# A nanobody against a Methylobacteriaceae DDE family transposase

A proline in a helix near the C terminus marked this site on the target, a DDE family transposase from Methylobacteriaceae. Hydrophobic side chains surrounded it, with charged ones at the rim.

Target sequence, possibly a single domain: MDAPAYQHPAAVEIIRDKRGVIVSRVEAQYHTKRTVARDARGLLVGQYDHRADVTRDTRGIVVGTGNLLPALVLPR

Starting nanobody: QLQLVESGGGLVQAGGSMRLSCAASGSLKDELFGWHRQAPGKQRELVAAITDDATFYDDSVKGRFTISRDNTKNTVYLQMNSLKVEDTAVYYCARYEMVLGLPPYWGQGTQVTVSS

Predicted structure:
């Protein structure tokens, strides 16, 4: 049984593909109740608004109810 | 039509382990799957997600839960270790849509109850 490989930096979660390449950075912003996702270059990809329970894209458009950030940030 | 069938839930003592299964009626290839959970009176929250290439975990479960998949059985798993009473919830398997704006396909849910 393999232990999960993970890093837990203080403010930012780094997401890597199976080759080890960074694909996203995700940060929970406690005081604003948002989780913000950025690409490997630091550009905004989207955010989850905990209060409204919606996920928004880079233009602020709701892409769905609930935390759907994996659909925006994970490689398919 | 796509079907997601969850199984493996039940009653477990705090500190215990449990594995949930989500059997999909079709291939997992190139698809994004996740586990969400909903405790009484709370919003449904993301727990973990998986693609062919990457995984994601909510901070509350990191180090304790492991999402995995078996492409030959078209099944996604959630291995839950070091369970806590606050992990008590109905756990739902989801397949996310390729087209943003469409809701995920949700399973029926399986109850996990962690007793102290």
């Amino acid at each position: 049984m393999d232990a999960p490989a993970y890093q837990h930096p203080a403010a930012v979660e780094i997401i890597r593909d199976k080759r080890g390449v960074i694909v996203s950075r995700v940060e929970a912003q406690y005081h604003t109740k948002r989780t913000v996702a950025r690409d490997a270059r630091g550009l905004l990809v989207g955010q989850y608004d905990h209060r409204a329970d919606v996920t928004r894209d880079t233009r602020g458009i709701v892409v769905g109810t609930g935390n759907l950030l994996p659909a925006l940030v994970l490689p398919r | 039509q796509l079907q997601l069938v969850e199984s493996g839930g039940g009653l477990v003592q705090a500190g215990g382990s449990m594995r949930l299964s989500c059997a999909a009626s079709g291939s997992l290839k190139d698809e994004l799957f996740g586990w969400h959970r909903q405790a009484p009176g709370k919003q449904r929250e993301l727990v973990a997600a998986i693609t062919d290439d990457a995984t994601f975990y909510d901070d509350s479960v990191k180090g304790r839960f492991t999402i995995s998949r078996d492409n030959t059985k078209n099944t996604v798993y959630l291995q839950m270790n070091s369970l806590k009473v606050e992990d008590t919830a109905v756990y739902y398997c989801a397949r996310y849509e390729m087209v943003l704006g469409l809701p995920p396909y949700w399973g029926q849910g399986t109850q996990v109850t962690v007793s102290s």

Nothing here was made or tested, so structures and binding effects alike are predictions. Numbering runs sequentially along each chain, not by an antibody scheme. Every substitution was in the nanobody, and each variant was compared with the baseline, the best design so far, which only an improvement replaced.

## Asp30→Ser + Asp53→Gly

Asp30 in CDR1 grazed target Arg76, while Asp53 in CDR2 lay against target Pro75 and held target Lys18 by a salt bridge and a backbone hydrogen bond. With both replaced, predicted binding was greatly weakened. No reliable pose emerged, perhaps because the bridge was gone and glycine loosened the loop.

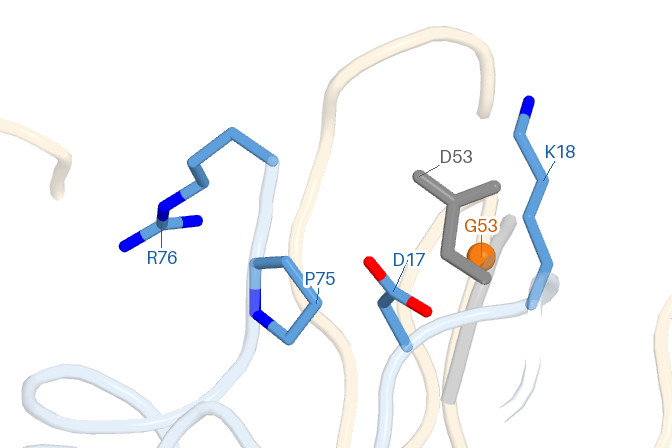
Asp53→Gly near target Lys18 and Pro75, with the old side chain gray, the new orange and the target blue. Dashes in these pictures mark polar contacts in a single prediction; the text counts only contacts that most of the models share.

## Leu32→Gln + Ala49→Leu + Glu97→Leu

Leu32 in CDR1 covered target Pro70, Ala71 and Leu74, Ala49 in CDR2 met the same proline, and the backbone of Glu97 in CDR3 hydrogen-bonded to target Arg76. The change decreased predicted affinity. Placement became uncertain; polar glutamine may have suited this greasy patch poorly.

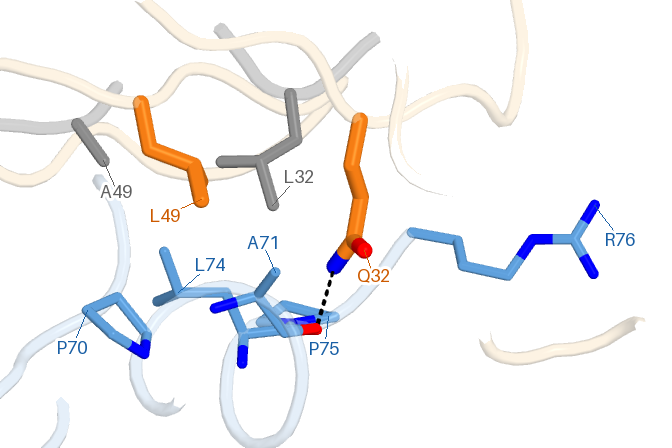
Leu32→Gln + Ala49→Leu near target Pro70, Ala71 and Leu74.

## Ala49→Phe + Asp52→Arg + Ala54→Tyr

In CDR2, Ala49 and Ala54 rested on target Pro70 and Pro75 respectively, and Asp52 brushed target Lys18. This variant was modelled as a far worse binder. It found no clear pose, possibly because aromatic rings could not fit where methyl groups had.

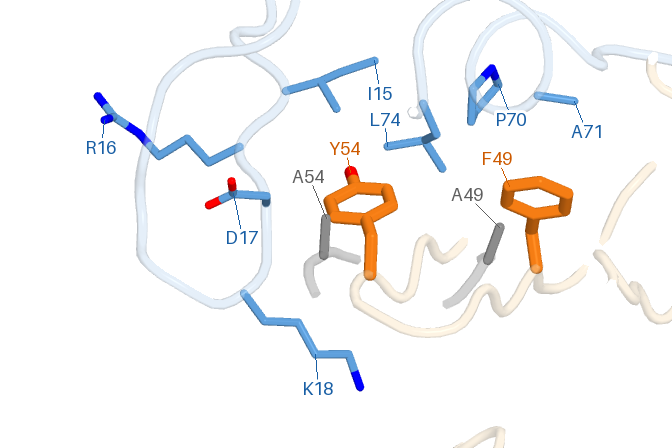
Ala49→Phe + Ala54→Tyr near target Lys18, Pro70 and Leu74.

## Thr51→Phe + Tyr96→Gly + Leu100→Ile

Thr51 in CDR2 touched target Leu74 and hydrogen-bonded to the backbone of target Pro75. In CDR3, Tyr96 met target Leu68 and Ala71, and Leu100 met target Val63 and Leu72. These substitutions were predicted to leave a much poorer binder. Docking was unresolved, plausibly because two loops were disturbed at once.

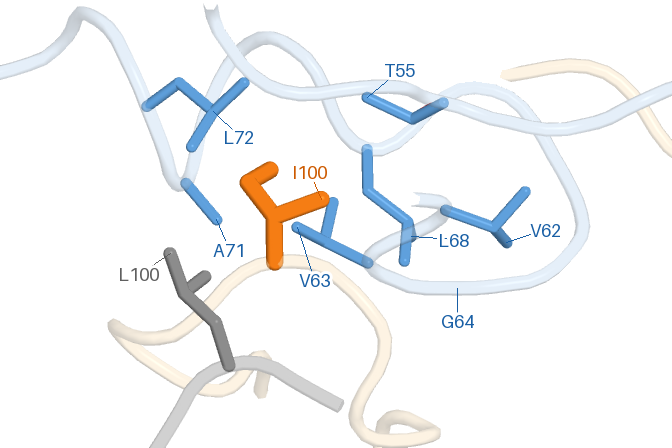
Leu100→Ile, overlaid on the baseline pose, near target Val63 and Leu72.

## Asp30→Lys + Asp53→Ile + Phe56→Tyr

The aspartates faced target Arg76 and Lys18, while Phe56 in CDR2 sat among target Ile15, Val26, Pro70 and Leu74. The expected effect on affinity was detrimental. The new contacts were uncertain, but losing acids beside basic residues, or burying a hydroxyl, could have been costly.

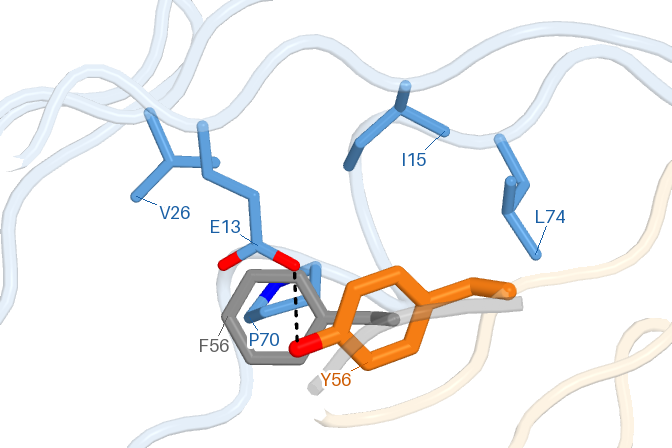
Phe56→Tyr among target Ile15, Val26, Pro70 and Leu74.

## Thr51→Gln + Leu100→Arg + Gly101→Arg

Thr51 bonded to target Pro75, Leu100 leaned on target Val63, and Gly101 paired backbones with that valine. When all three were replaced, modelled binding weakened. No dependable complex was available to show why.

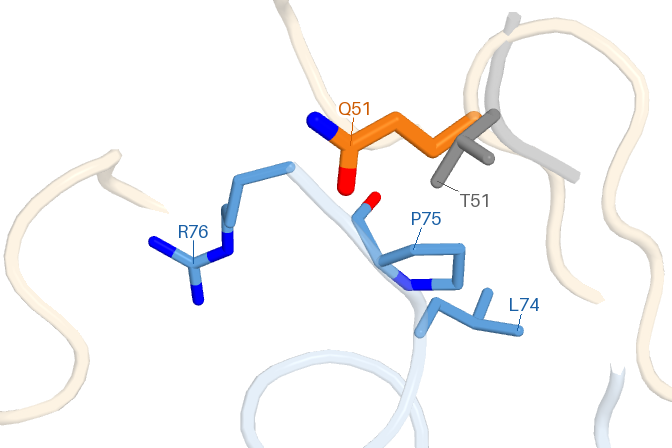
Thr51→Gln beside target Leu74, Pro75 and Arg76.

## Thr51→Gln + Tyr96→Phe + Glu97→Asp

Thr51 and Glu97 held the target's terminal Pro75 and Arg76, and Tyr96 lay on target Leu68 and Ala71. The change sharply decreased computed affinity. The pose was indeterminate, and the old contacts did not explain so large a loss from fairly conservative chemistry.

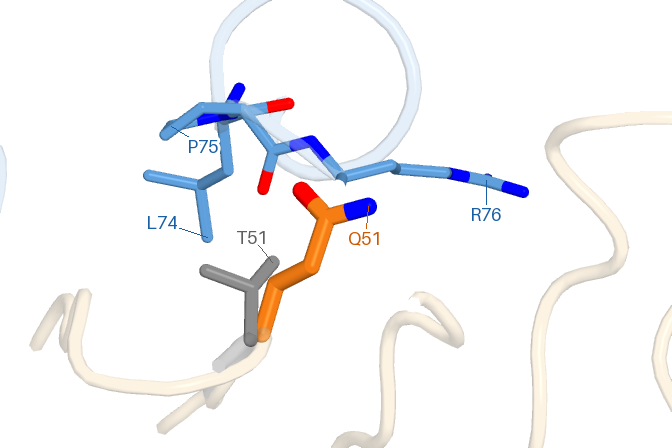
Thr51→Gln, overlaid on the baseline pose, beside target Leu74, Pro75 and Arg76.

## Thr55→Leu + Pro104→Ile

Thr55 in CDR2 skimmed target Ile15 and Leu74, and Pro104 in CDR3 contacted target Leu68. The variant was a far worse predicted binder than the baseline. It had no settled placement, and these modest contacts offered little explanation.

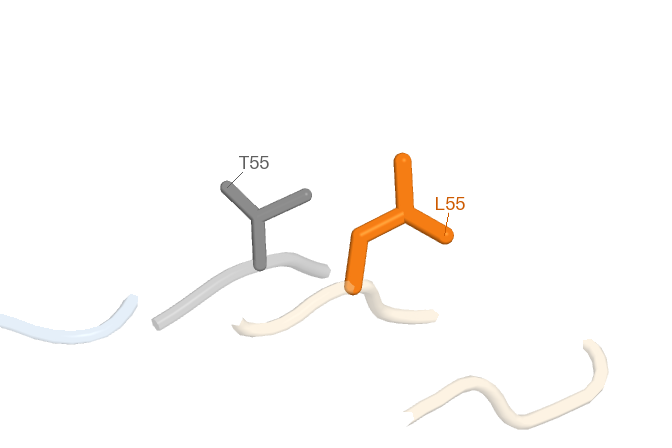
Thr55→Leu, with no target residue close enough to draw.

## Thr51→Arg + Tyr96→Lys + Leu100→Arg

Thr51 engaged target Leu74 and Pro75, Tyr96 target Leu68 and Ala71, and Leu100 target Val63 and Leu72. The three basic replacements were predicted to make a better binder, and were carried forward.

The pose shifted. Arg51 hydrogen-bonded to the backbone of target Leu74 and lay along target Arg76 despite their like charges. Lys96 made only glancing contact, and Arg100 none that persisted. Phe56 gained target Val73, and Met98 gained target Val63 and Leu68. This repacking may have outweighed the losses: Leu32's contact with target Leu74, Asp53's salt bridge and Gly101's backbone bond. No single substitution could be credited.

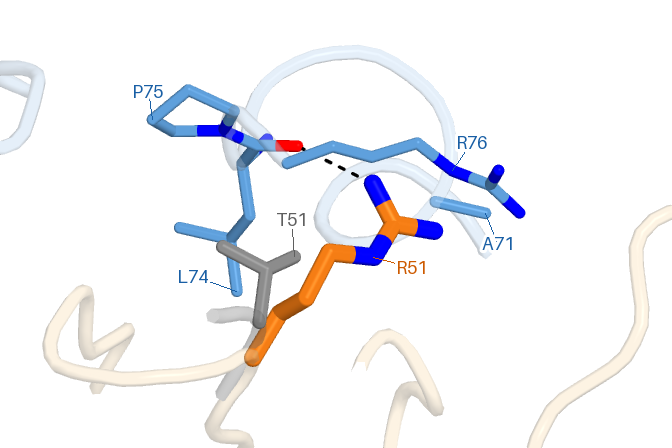
Thr51→Arg beside target Leu74, Pro75 and Arg76.

## Ala54→Glu + Arg100→Lys

Ala54 still rested on target Pro75, whereas Arg100 had no steady partner. The computed effect was strongly detrimental. No convincing pose remained, perhaps because glutamate brought bulk and charge to a close nonpolar contact.

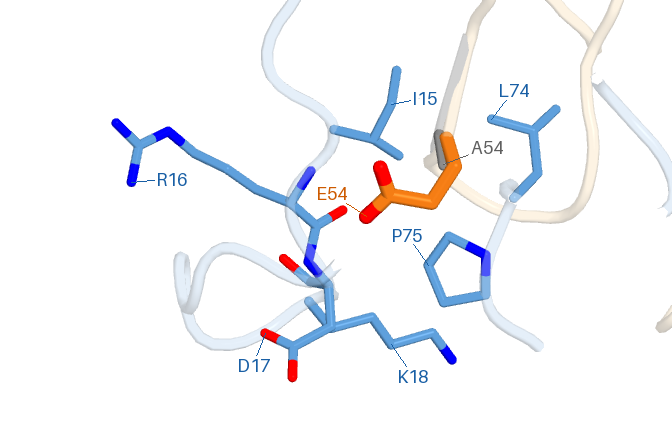
Ala54→Glu, overlaid on the baseline pose, near target Asp17, Lys18 and Pro75.

## Phe56→Val + Lys96→Glu

Phe56 now nestled among target Val26, Leu69, Pro70, Val73 and Leu74, while Lys96 grazed target Asn67 and Leu68. With this pair introduced, predicted binding fell steeply. The interface was undefined; valine may have been too short to reach across the patch, though the charge reversal could also have mattered.

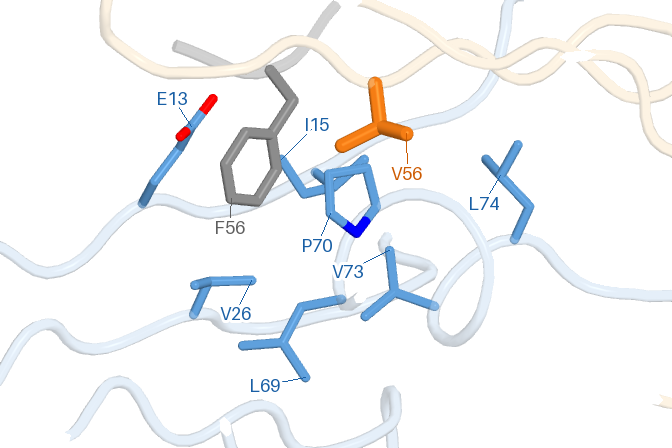
Phe56→Val among target Val26, Leu69, Pro70, Val73 and Leu74.

## Arg51→Asn + Met98→Ile + Arg100→Gly

Arg51 held target Leu74 and Arg76, Met98 in CDR3 spanned target Val63, Leu68 and Ala71, and Arg100 was free. The change greatly reduced expected affinity. Docking was ambiguous, possibly because shorter side chains at 51 and 98 lacked the reach.

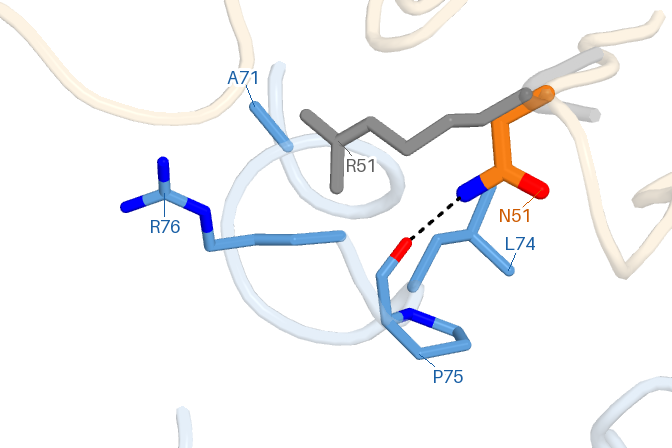
Arg51→Asn beside target Leu74, Pro75 and Arg76.

## Ala49→Ile + Lys96→Thr + Met98→Trp

Ala49 abutted target Pro70, while Lys96 brushed target Leu68 and Met98 lay against it. This variant was modelled as a much worse binder. It could not be placed reliably, and crowding at 49 was again a plausible contributor.

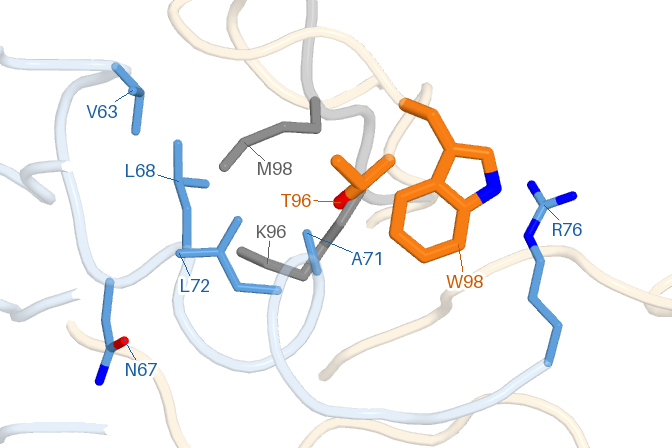
Lys96→Thr + Met98→Trp, overlaid on the baseline pose, near target Val63, Leu68 and Ala71.

## Asp52→Tyr + Thr55→Val + Arg100→Lys

Asp52 just reached target Arg76, Thr55 skimmed target Glu13, Ile15 and Leu74, and Arg100 remained unpartnered. The substitutions were predicted to leave a far poorer binder. The pose was unclear, and such light contacts did not account for the drop.

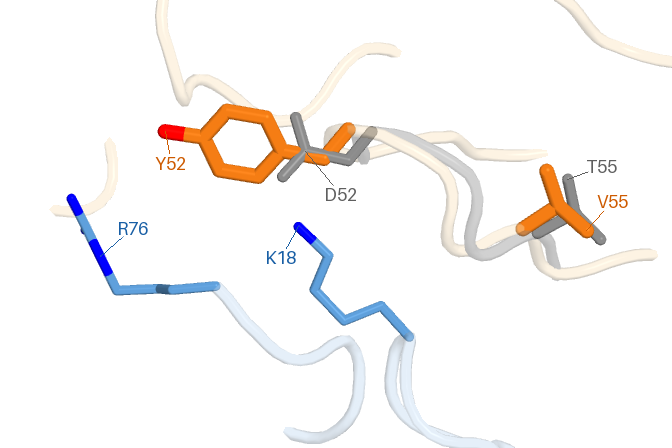
Asp52→Tyr + Thr55→Val with target Lys18 and Arg76.

## Ala54→Gly + Arg100→Gly

Of these two residues, only Ala54 had a steady contact, with target Pro75. The expected effect was severely detrimental. No trustworthy complex emerged; removing that methyl contact and loosening two loops may both have hurt.

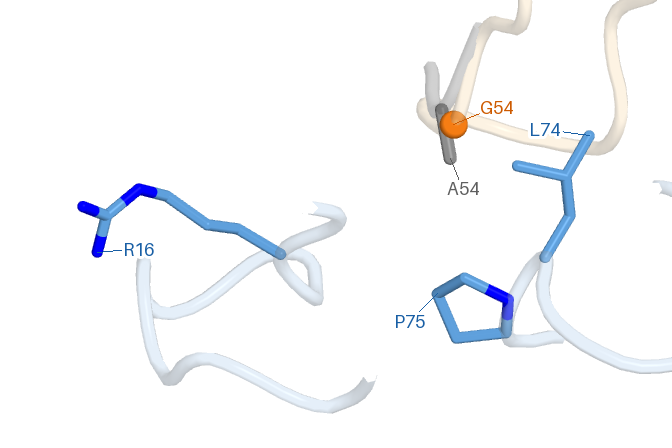
Ala54→Gly, overlaid on the baseline pose, near target Arg16, Leu74 and Pro75.

## Ile50→Arg + Arg51→Glu + Phe56→Ser

All three CDR2 residues touched target Leu74, Ile50 only faintly. When they were replaced, computed binding was much weaker. The binding mode was uncertain, and serine probably left the hydrophobic patch poorly covered.

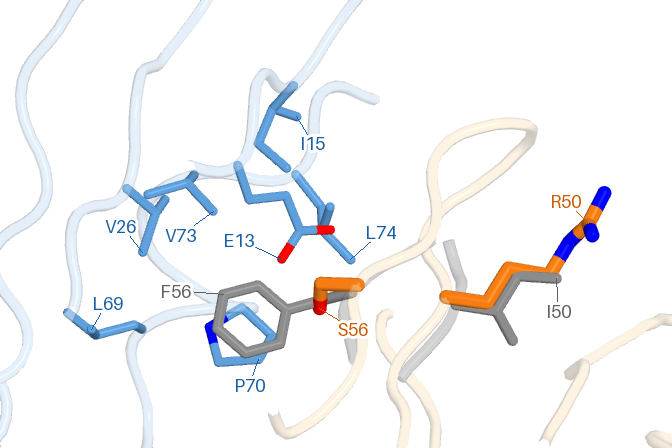
Ile50→Arg + Phe56→Ser, overlaid on the baseline pose, near target Val26, Pro70 and Leu74.

## Phe33→Met + Phe56→Leu + Lys96→Tyr

Phe33 in CDR1 had no lasting target contact, Phe56 covered the patch around target Val26 and Pro70, and Lys96 grazed target Asn67 and Leu68. The change increased predicted affinity, and all three substitutions entered the baseline.

Met33 stayed off the interface, Leu56 met target Glu13, Val26 and Pro70, and the restored Tyr96 lay on target Leu68 and Pro70. Leu32 regained target Leu74, Pro104 met target Leu68, and Arg100 formed a salt bridge with target Asp57. Arg51 lost its hydrogen bond, and Met98 left target Val63 and Leu68. Leucine may have kept enough reach while tyrosine added packing, but their contributions were not separated.

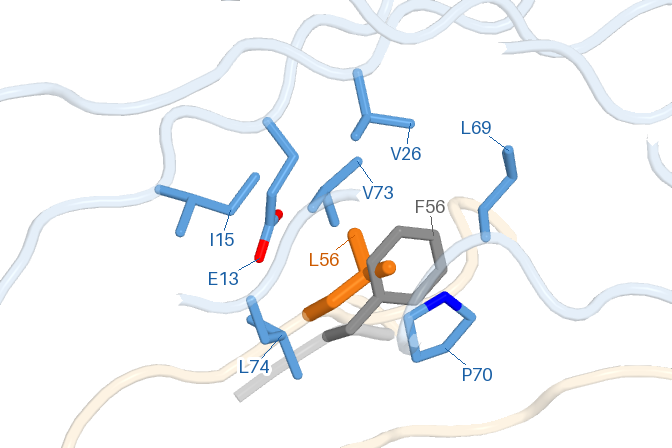
Phe56→Leu among target Glu13, Val26 and Pro70.

## Ile50→Glu + Ala54→Asp + Leu56→Val

Ile50 brushed target Leu74, Ala54 sat on target Pro75, and Leu56 reached target Glu13, Val26 and Pro70. The variant was a far worse predicted binder. It lacked a credible pose, plausibly because two acids arrived near nonpolar surface while residue 56 was shortened.

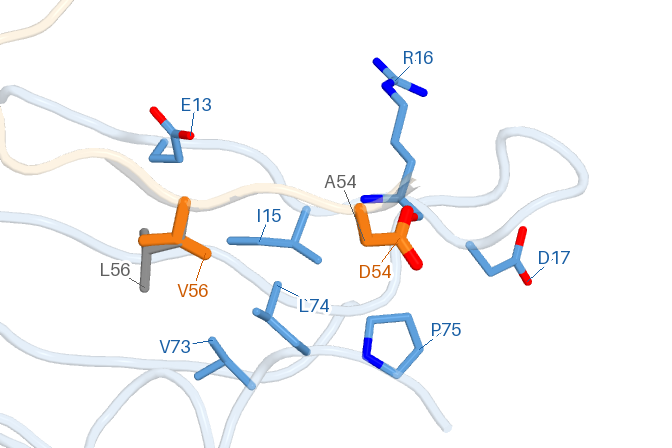
Ala54→Asp + Leu56→Val, overlaid on the baseline pose, near target Glu13, Leu74 and Pro75.

## Glu97→Asp + Pro104→Ala

In CDR3, Glu97 scarcely reached target Ala71, and Pro104 lay against target Leu68. The pair was predicted to give a better binder, and was kept.

Neither new residue held a target contact. Leu56 traded target Glu13 for target Leu69, Tyr96 traded target Leu68 for target Ala71, framework Asp59 gained target Ala28, and Arg100 lost its salt bridge. The benefit was presumably indirect, perhaps from CDR3 settling differently.

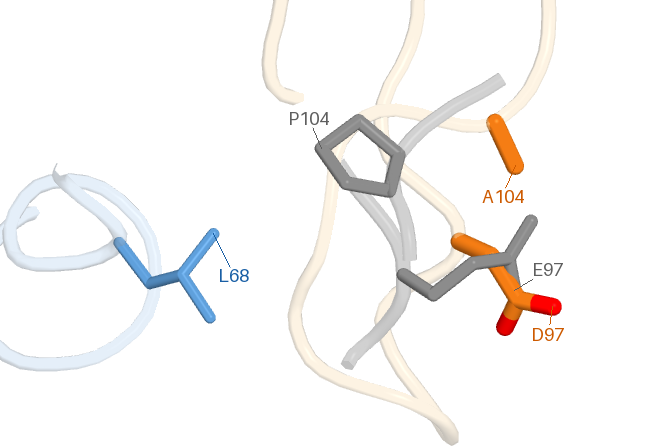
Glu97→Asp + Pro104→Ala with target Leu68.

## What the target wanted from a binder

That variant was the best overall, predicted to bind far better than the start. It carried Phe33→Met + Thr51→Arg + Phe56→Leu + Glu97→Asp + Leu100→Arg + Pro104→Ala.

Final nanobody: QLQLVESGGGLVQAGGSMRLSCAASGSLKDELMGWHRQAPGKQRELVAAIRDDATLYDDSVKGRFTISRDNTKNTVYLQMNSLKVEDTAVYYCARYDMVRGLPAYWGQGTQVTVSS

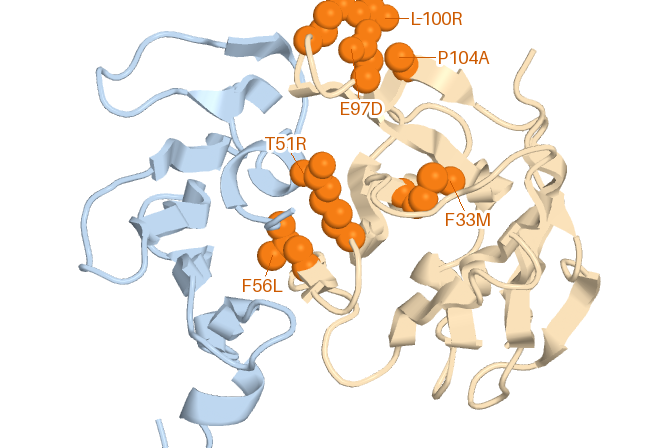
The final complex, with the target pale blue, the binder pale orange and side chains that differ from the start as orange spheres.

The predictions favored nonpolar cover around target Pro70, supplied by binder Leu32, framework Leu46, Ala49, Leu56 and Tyr96, with Met98 on target Ala71 and Leu102 on target Leu68. At the rim they favored a long arginine at 51 along target Leu74 and Arg76, and salt bridges from Asp52 to target Lys18 and from Lys62 to target Glu13. Hydrogen bonds joined binder Asp59 to target Tyr30 and the backbone of binder Tyr57 to target Glu13.

Because substitutions always came in groups, preferences at single positions remain inferences. The predictions favored alanine at 49 and 54, against the two target prolines, and leucine or phenylalanine at 56. They argued against enlarging 49, putting glycine, an acid or an aromatic ring at 54, and making 56 short or more polar.